# Side-chain chemistry at the interface of a minibinder and a DUF7674 domain

A surface that mixes acidic and nonpolar groups poses a chemical problem: a binder must cover rings and aliphatic side chains without stranding the neighbouring charges away from water. The DUF7674 domain-containing protein from Pirellulaceae presents such a site, with glutamates set among tyrosines, tryptophans and leucines. Its partner here is a helical minibinder of 81 residues. All structures and effects on binding described below come from computational prediction, not from experiment.

Target sequence: MIDRAEMMQAIVSSCPAFAADYDAFVAEWKDESEIPYYLALGGFAQYVISLLETADRLRLQAAFEMIERLHIEGDKYVREAATTGILESLQNTSLHSQTKPDQFLEFLRPVSLRYWRKLEEFWEKGTIITDD

Starting binder sequence: MKKAIKKVFKRPKVTANDVLNLLRQVAHDELVSGDEKKYLEDLKLLAKEVKENKELVKFFSEAFKSGQGKYFQDFKKVFDQ

Folding the sequences together gives this model.
Amino acid sequence: MIDRAEMMQAIVSSCPAFAADYDAFVAEWKDESEIPYYLALGGFAQYVISLLETADRLRLQAAFEMIERLHIEGDKYVREAATTGILESLQNTSLHSQTKPDQFLEFLRPVSLRYWRKLEEFWEKGTIITDD
Amino acid sequence: MKKAIKKVFKRPKVTANDVLNLLRQVAHDELVSGDEKKYLEDLKLLAKEVKENKELVKFFSEAFKSGQGKYFQDFKKVFDQ
Repeated sequence: MIDRAEMMQAIVSSCPAFAADYDAFVAEWKDESEIPYYLALGGFAQYVISLLETADRLRLQAAFEMIERLHIEGDKYVREAATTGILESLQNTSLHSQTKPDQFLEFLRPVSLRYWRKLEEFWEKGTIITDD
Repeated sequence: MKKAIKKVFKRPKVTANDVLNLLRQVAHDELVSGDEKKYLEDLKLLAKEVKENKELVKFFSEAFKSGQGKYFQDFKKVFDQ
């Protein structure tokens, strides 16, 4: 079970090219008693979009395998953070310049794809996103 | 989240994505704690900071037209005050 204290290190371990950005974030927040996880997850979402921009398929596969692990092995906090902190950010068209959110569809694993579709429905209809 | 919001807004540039991530964090902290007073206080501080930045006001004015979900609607209510 991946908890909120383990979440970011699990991400960095699976996606080591993100480590430099995450280390800079940690340095920025070193004097704080709590790290705002959603700011760190926003940084990871930007990293994932950068992989799409450079067509780095292997790192994209690793990123989405990690996101799938967060949805499967994460506790309640981590599962919600993966959906609203990562997937919701990836759907934000304002973060994409030469790319589109739909280009991620081929990389989404089964559980994360279900949450991706629930997010789309949430934005259209205001439905509540629930765990399975 | 008071310290985190203030720290982010001390940066020379604050993007709409920074604000969205702060909003998501505020909403998730309320979901976990149930502390509605702290939630509303954090939303008010975030709205105050956003209102002082013309580019962010422009972004959220458009986003409020199509944005859905409880935390986004709660933010809009605070923002309109």

Every mutation is made in the binder. Each variant is compared with the parent sequence, meaning the best design up to that point, which is initially the starting binder.

## Around the binder's first, second and fourth helices

Tyrosine in place of Val32 is predicted to leave the stability of the complex essentially unchanged. Neither side chain makes a persistent contact with the target from this loop, so the added ring apparently finds nothing to engage. Valine is retained.

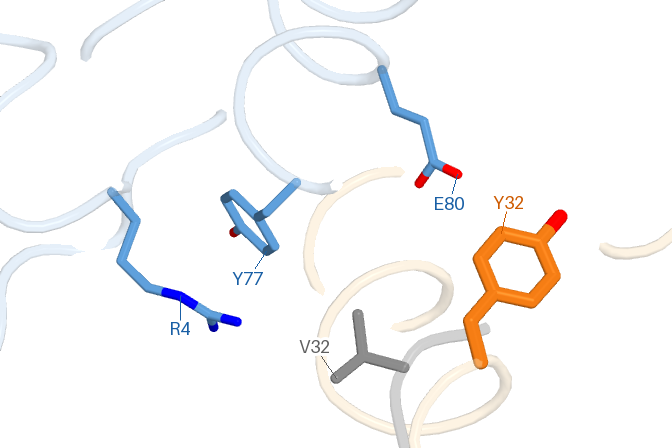
Tyrosine in place of Val32 near the target's Arg4, Tyr77 and Glu80, with the old side chain gray, the new one orange and target residues blue, as in all close-ups. Each close-up shows one of several predicted models, with close polar atoms joined by dashes; the text counts only contacts that most of the models share.

With lysine in place of Leu22, the predicted binding outlook is strongly negative. The leucine, in the second helix, rests against the target's Leu39, whereas the variant cannot be placed reliably on the target. A plausible cause is the cost of bringing a charged amine into a hydrocarbon contact. Leucine stays.

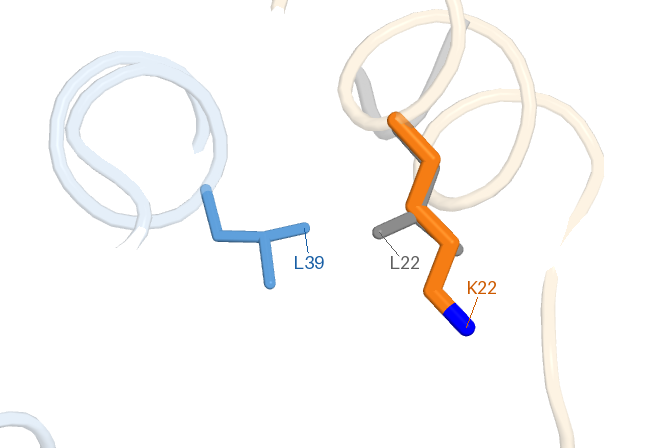
Lysine in place of Leu22 beside the target's Leu39, with the variant superimposed on the parent's pose.

As far as predicted binding goes, tryptophan in place of Phe59 is neutral. Both rings only graze the target's Ser94 from the fourth helix. The larger aromatic surface makes no new contact, and the mutation is not adopted.

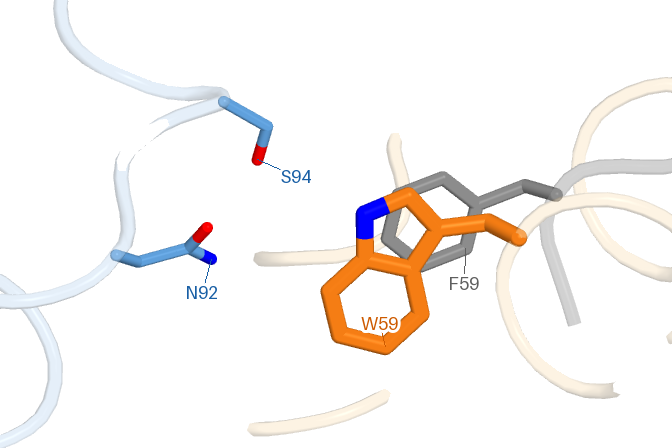
Tryptophan in place of Phe59, near the target's Asn92 and Ser94.

Arginine in place of Lys7 is likely a setback for binding. From the first helix, lysine lies against the target's Glu28 and Trp29, hydrogen-bonds to the Glu28 backbone and forms a salt bridge with Glu32. Arginine preserves the polar interactions and the Trp29 contact, but packs against Glu32 instead of Glu28. So small a shift does not clearly explain the result. The parent keeps lysine.

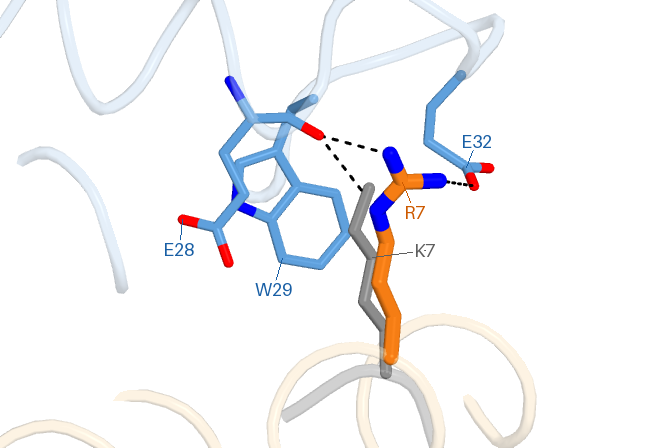
Arginine in place of Lys7, with the target's Glu28, Trp29 and Glu32.

Glutamate in place of Asp18 is predicted to stabilize the complex greatly. Aspartate scarcely reaches the target's Leu39 from the second helix, while glutamate, longer by a methylene group, settles against it. That extra reach may supply nonpolar contact while leaving the carboxylate in water.

The model also shifts elsewhere. The binder's Met1 now meets the target's Pro36, and its Lys3 contacts the target's Glu34 and forms a backbone hydrogen bond with it. In exchange, the binder's Lys7 loses its packing against the target's Glu28, and its Arg24 loses a hydrogen bond to the target's Thr84 backbone. The benefit may therefore extend beyond the local contact. This variant becomes the parent sequence.

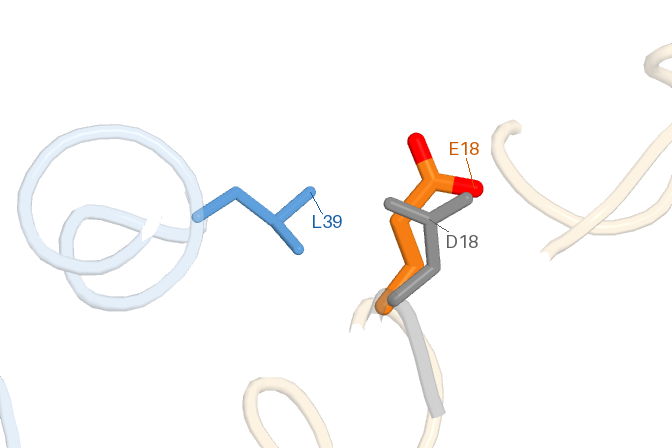
Glutamate in place of Asp18, beside the target's Leu39.

## The target's Glu88, Leu39 and Glu34 loop

For arginine in place of Tyr71, the modelled binding outlook is positive. Tyrosine, in the fifth helix, hydrogen-bonds to the target's Glu88. Arginine makes a salt bridge instead, and charge complementarity is a reasonable explanation for the gain. The binder's Arg24 also recovers its bond to the target's Thr84 backbone, although the binder's His28 loses contact with the target's Ala81. Arg71 joins Glu18 in the parent sequence.

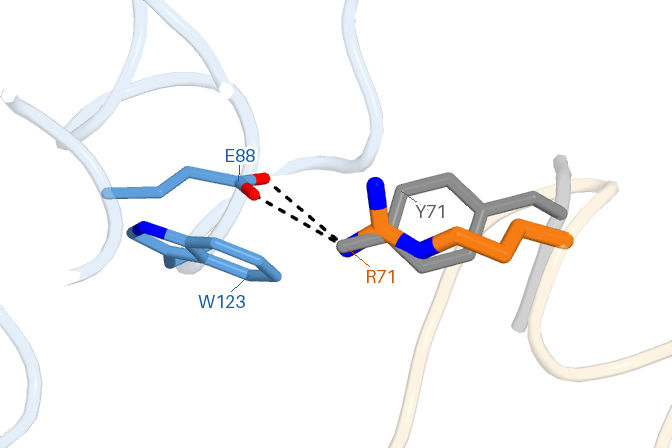
Arginine in place of Tyr71, with the target's Glu88 and Trp123.

Proline in place of Ala4, together with methionine in place of Leu22, is predicted to be detrimental to binding. Alanine contacts the target's Trp29 and Pro36 and makes a backbone hydrogen bond with Glu34, whereas proline retains only the Trp29 contact. The binder's Met1 also leaves the target's Pro36, and Lys3 loses its own backbone bond to the target's Glu34. Methionine at position 22 still meets the target's Leu39. Proline lacks a backbone NH, which could explain the loosened amino terminus, but the two mutations cannot be judged separately. Neither is kept.

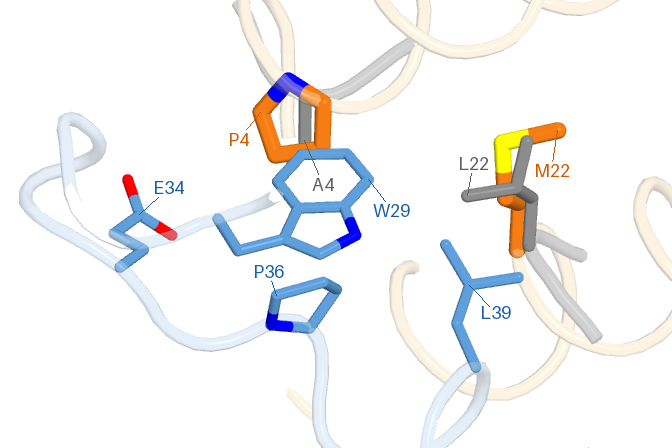
Proline in place of Ala4 and methionine in place of Leu22, with the target's Trp29, Glu34, Pro36 and Leu39.

Tyrosine in place of Glu18 is likely a step backward for binding. Both residues lie against the target's Leu39, and the binder's Met1 even gains a backbone hydrogen bond to the target's Glu34, so the contacts do not account for the decline. Touching the leucine is apparently not the only requirement here, and glutamate remains.

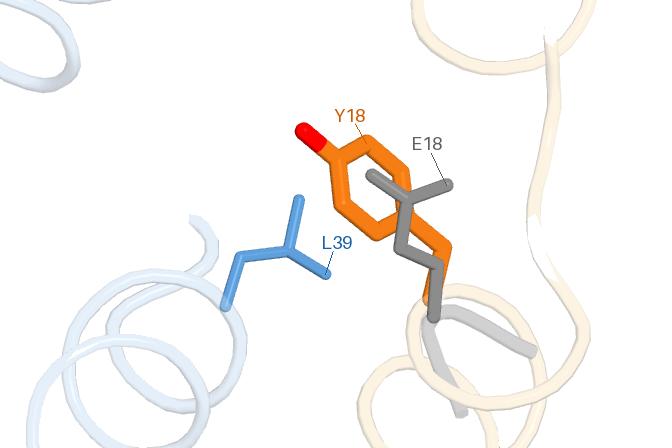
Tyrosine in place of Glu18, beside the target's Leu39.

## The target's Pro36 region and Trp123

Glutamate in place of Gln25 is predicted to destabilize the complex severely. From the second helix, glutamine lies against the target's Pro36 and Tyr38 and hydrogen-bonds to the backbone of Tyr37 and Tyr38, as well as to Tyr77. Glutamate keeps all but the Tyr77 bond, while the binder's Met1 slips from the target's Pro36. The two side chains are almost identical in shape, which suggests that the site needs the amide's hydrogen-bond donor or tolerates an enclosed negative charge poorly. The mutation is discarded.

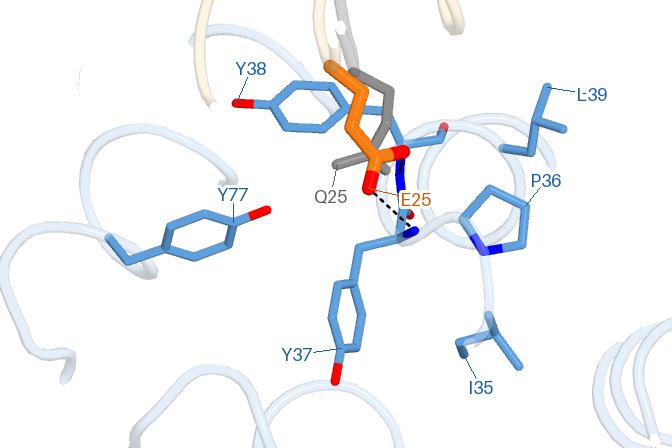
Glutamate in place of Gln25, with the target's Ile35 through Leu39 and Tyr77.

Methionine in place of Gln25 has a strongly negative predicted binding outlook. No dependable arrangement of the complex emerges, so its contacts cannot be interpreted. Methionine is neutral and roughly as long as glutamine, but cannot reproduce its hydrogen bonds. Read alongside the glutamate variant, this points to a need for polarity without charge, and Gln25 is retained.

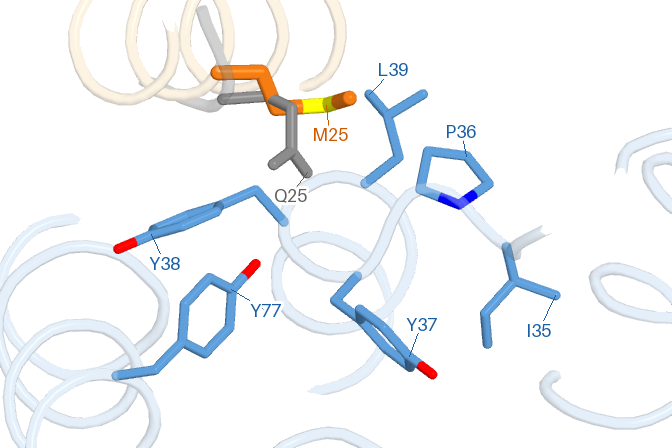
Methionine in place of Gln25, with the target's Ile35 through Leu39 and Tyr77.

In terms of computed binding, serine in place of Gln68 is neutral. Glutamine reaches from the fifth helix to hydrogen-bond with the target's backbone at Trp123 and Gly126, while serine only brushes Phe122 and Gly126. Those bonds seem to contribute little, perhaps because water can substitute for them. The parent sequence is unchanged.

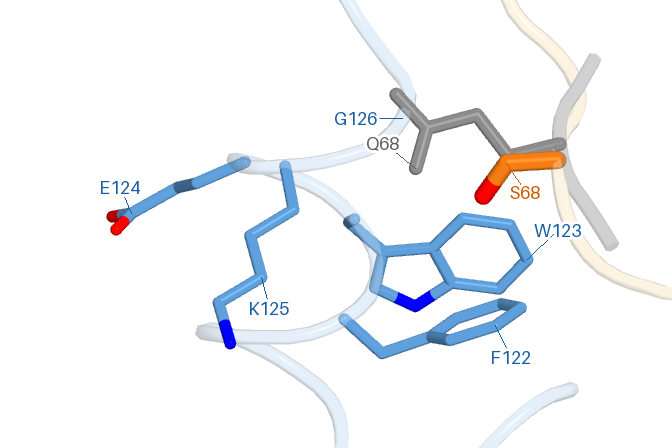
Serine in place of Gln68, beside the target's Phe122 through Gly126.

Phenylalanine in place of Met1, combined with methionine in place of Leu22, is likely a major setback for binding. Met1 lies along the target's Glu34 and Pro36, but phenylalanine meets only Pro36, and the binder's Lys3 and Ala4 both lose their backbone hydrogen bonds to Glu34. Position 22 again maintains contact with the target's Leu39. The rigid ring may displace the amino terminus, yet Met22 is present in both disfavored pairs and could contribute to either loss. Both mutations are dropped.

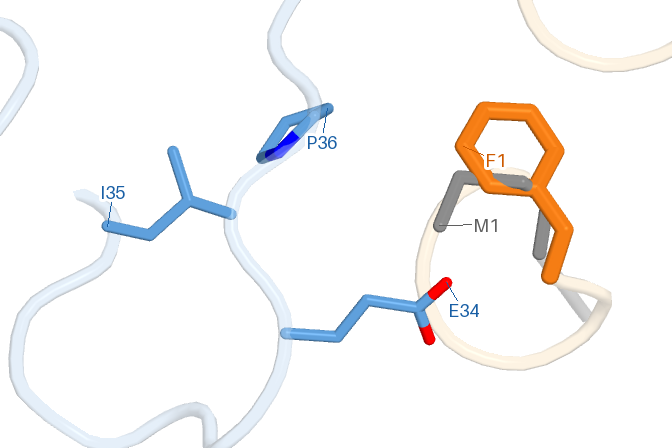
Phenylalanine in place of Met1, with the target's Glu34, Ile35 and Pro36.

## The target's Tyr38 and the surface beyond it

Serine in place of His28 is expected to destabilize the complex markedly. Histidine, in the second helix, hydrogen-bonds to the target's Tyr38 and packs against Tyr38, Tyr77 and Glu80. Serine still touches Tyr38 and makes a hydrogen bond to Tyr77, but loses the other interactions. The binder's Ala4 also gives up its backbone bond to the target's Glu34. A small hydroxyl apparently cannot replace a ring that both fills space and bonds, so histidine stays.

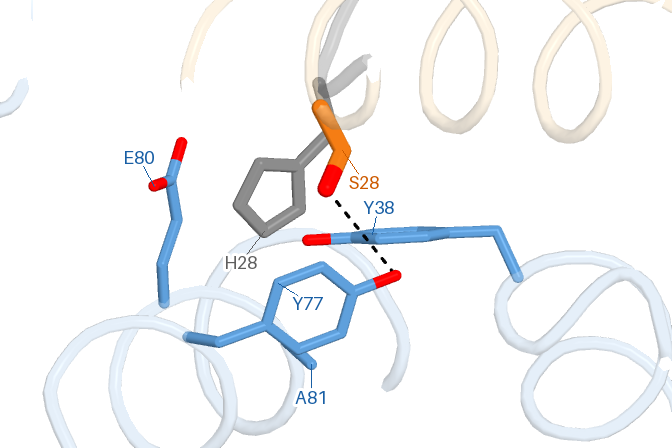
Serine in place of His28, with the target's Tyr38, Tyr77, Glu80 and Ala81.

With valine in place of Arg24, the predicted binding outlook is sharply negative. Arginine extends from the second helix across the target's Tyr38, forms a salt bridge with Glu88, and hydrogen-bonds to Ser89 and the Thr84 backbone. Valine preserves only the Tyr38 contact. The loss of both reach and polar partners probably explains the size of the effect, and the variant is set aside.

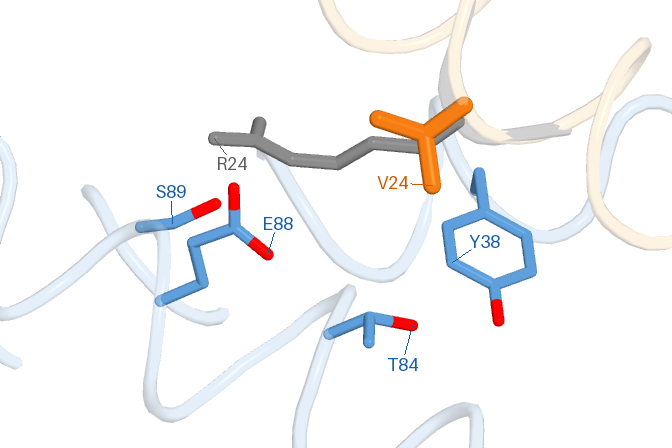
Valine in place of Arg24, with the target's Tyr38, Thr84, Glu88 and Ser89.

As far as modelled binding goes, asparagine in place of Lys7 with methionine in place of Arg24 is detrimental. Asparagine still touches the target's Trp29, but exchanges the Glu32 salt bridge for a hydrogen bond and loses the bond to the Glu28 backbone. Methionine lies against the target's Tyr38 and Glu88 without any of arginine's polar interactions. The binder's Lys3 picks up a salt bridge to the target's Glu32 while losing its backbone bond to Glu34, and Met1 parts from the target's Pro36. Either mutation could be responsible, since each removes a positive charge from beside a glutamate. Neither is carried forward.

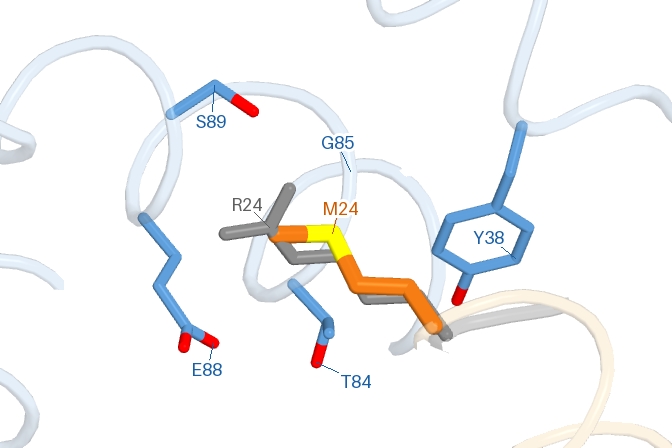
Methionine in place of Arg24, with the target's Tyr38, Thr84, Gly85, Glu88 and Ser89.

Leucine in place of Val32 is likely a wash for binding. In the current parent, valine contacts the target's Tyr77, whereas leucine only skims Glu80. As with tyrosine earlier, this loop position seems fairly indifferent to the change, and valine remains.

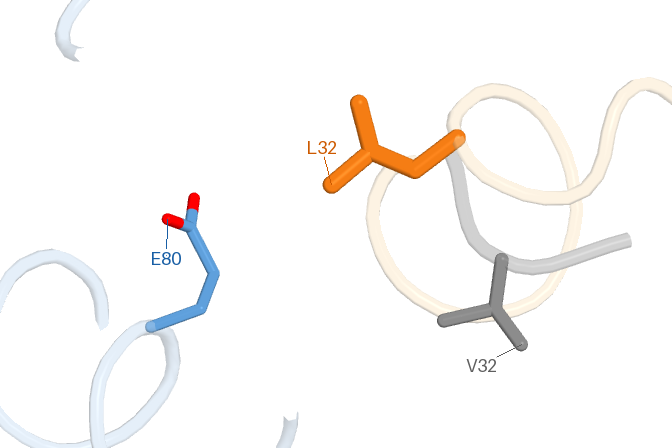
Leucine in place of Val32 near the target's Glu80, with the parent superimposed on the variant's pose.

Arginine in place of Gln25, together with leucine in place of His28, is predicted to destabilize the complex profoundly. The model finds no convincing placement for this binder. The pair removes the amide and imidazole that bond around the target's Tyr38, substituting a bulky cation and a hydrocarbon. Both positions have already proved sensitive in the predictions, but their shares in this loss are unknown. The parent sequence stands.

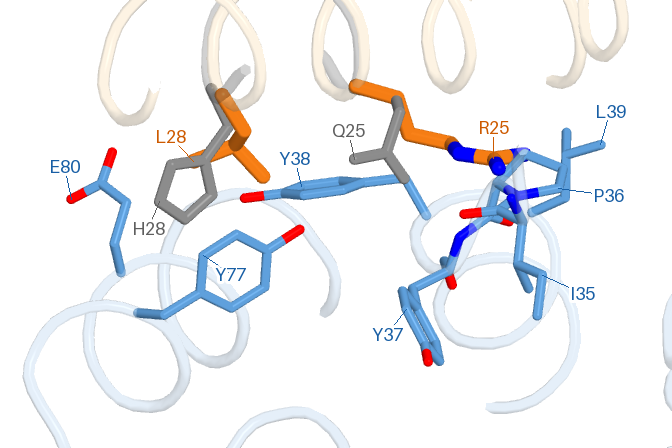
Arginine in place of Gln25 and leucine in place of His28, superimposed on the parent's pose, with the target's Ile35 through Leu39, Tyr77 and Glu80.

For methionine in place of Arg24 alone, the computed binding outlook is negative. Methionine contacts the target's Tyr38 and Glu88 but forfeits the salt bridge and the bonds to Thr84 and Ser89, while the binder's His28 regains contact with the target's Ala81. The penalty is milder than with valine, suggesting that a long chain replaces some of arginine's packing. This mutation could suffice to explain the earlier result with Asn7, whose own effect remains unresolved. Arginine is kept.

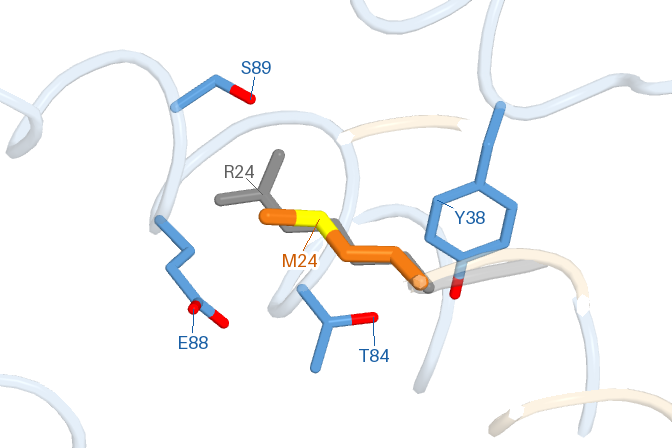
Methionine in place of Arg24, with the target's Tyr38, Thr84, Glu88 and Ser89.

Tyrosine in place of Phe59, combined with leucine in place of Gln68, is predicted to be beneficial to binding. Phenylalanine has no lasting target contact in the parent, whereas tyrosine hydrogen-bonds to the target's Asn92 and Ser94, presumably through its added hydroxyl. Leucine trades glutamine's backbone bonds for nonpolar contact with the target's Trp123. Nearby, the binder's Lys70 now meets the target's Gly126, and its Arg71 packs against the target's Glu88 and Phe122. Both mutations are chemically plausible gains, but neither is tested alone. The pair is adopted.

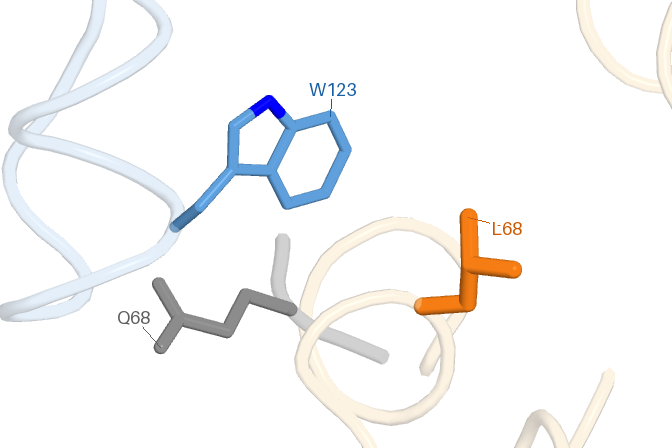
Leucine in place of Gln68 beside the target's Trp123, with the parent superimposed on the variant's pose.

## What the target asks of a binder

The best design carries Glu18, Tyr59, Leu68 and Arg71. Its interface is modelled with confidence, and it is predicted to bind far better than the starting binder.

Final binder sequence: MKKAIKKVFKRPKVTANEVLNLLRQVAHDELVSGDEKKYLEDLKLLAKEVKENKELVKYFSEAFKSGLGKRFQDFKKVFDQ

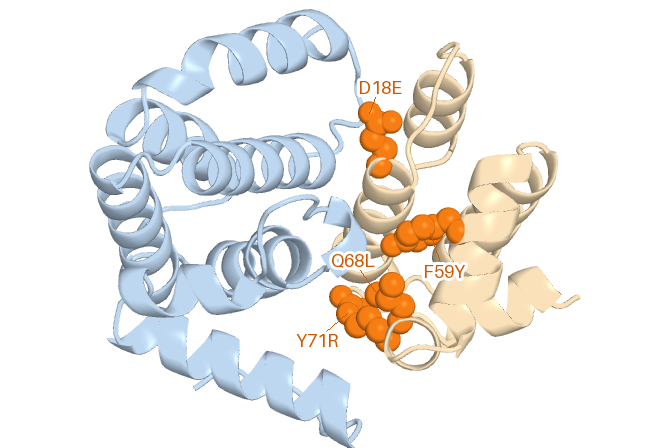
The whole final complex, with the target pale blue, the binder pale orange and the side chains that differ from the start shown as orange spheres.

The predictions favor an interface centred on the binder's second helix. Position 24 calls for arginine, which spans the target's Tyr38 and reaches Glu88. Position 25 calls for a neutral amide that bonds to the target's backbone and Tyr77, and position 28 for histidine's polar ring among the target's Tyr38, Tyr77 and Glu80. Beside the target's Leu39, the favored residues are leucine at position 22 and glutamate, rather than aspartate or tyrosine, at position 18.

On one flank, the models prefer lysine to arginine at position 7, with Met1 through Ala4 lying close to the target's Glu34 loop. On the other, they favor a positive charge at position 71 for the target's Glu88, and the combination of Tyr59 and Leu68 facing the target's Asn92, Ser94 and Trp123. Position 32 tolerates the larger residues tried without predicted benefit.

The changes to avoid, according to the predictions, are lysine at position 22, a charged or nonpolar replacement for Gln25, a small residue for His28 and loss of the guanidinium at position 24. Proline at position 4 and phenylalanine at position 1 also warrant caution, although each is seen only alongside methionine at position 22.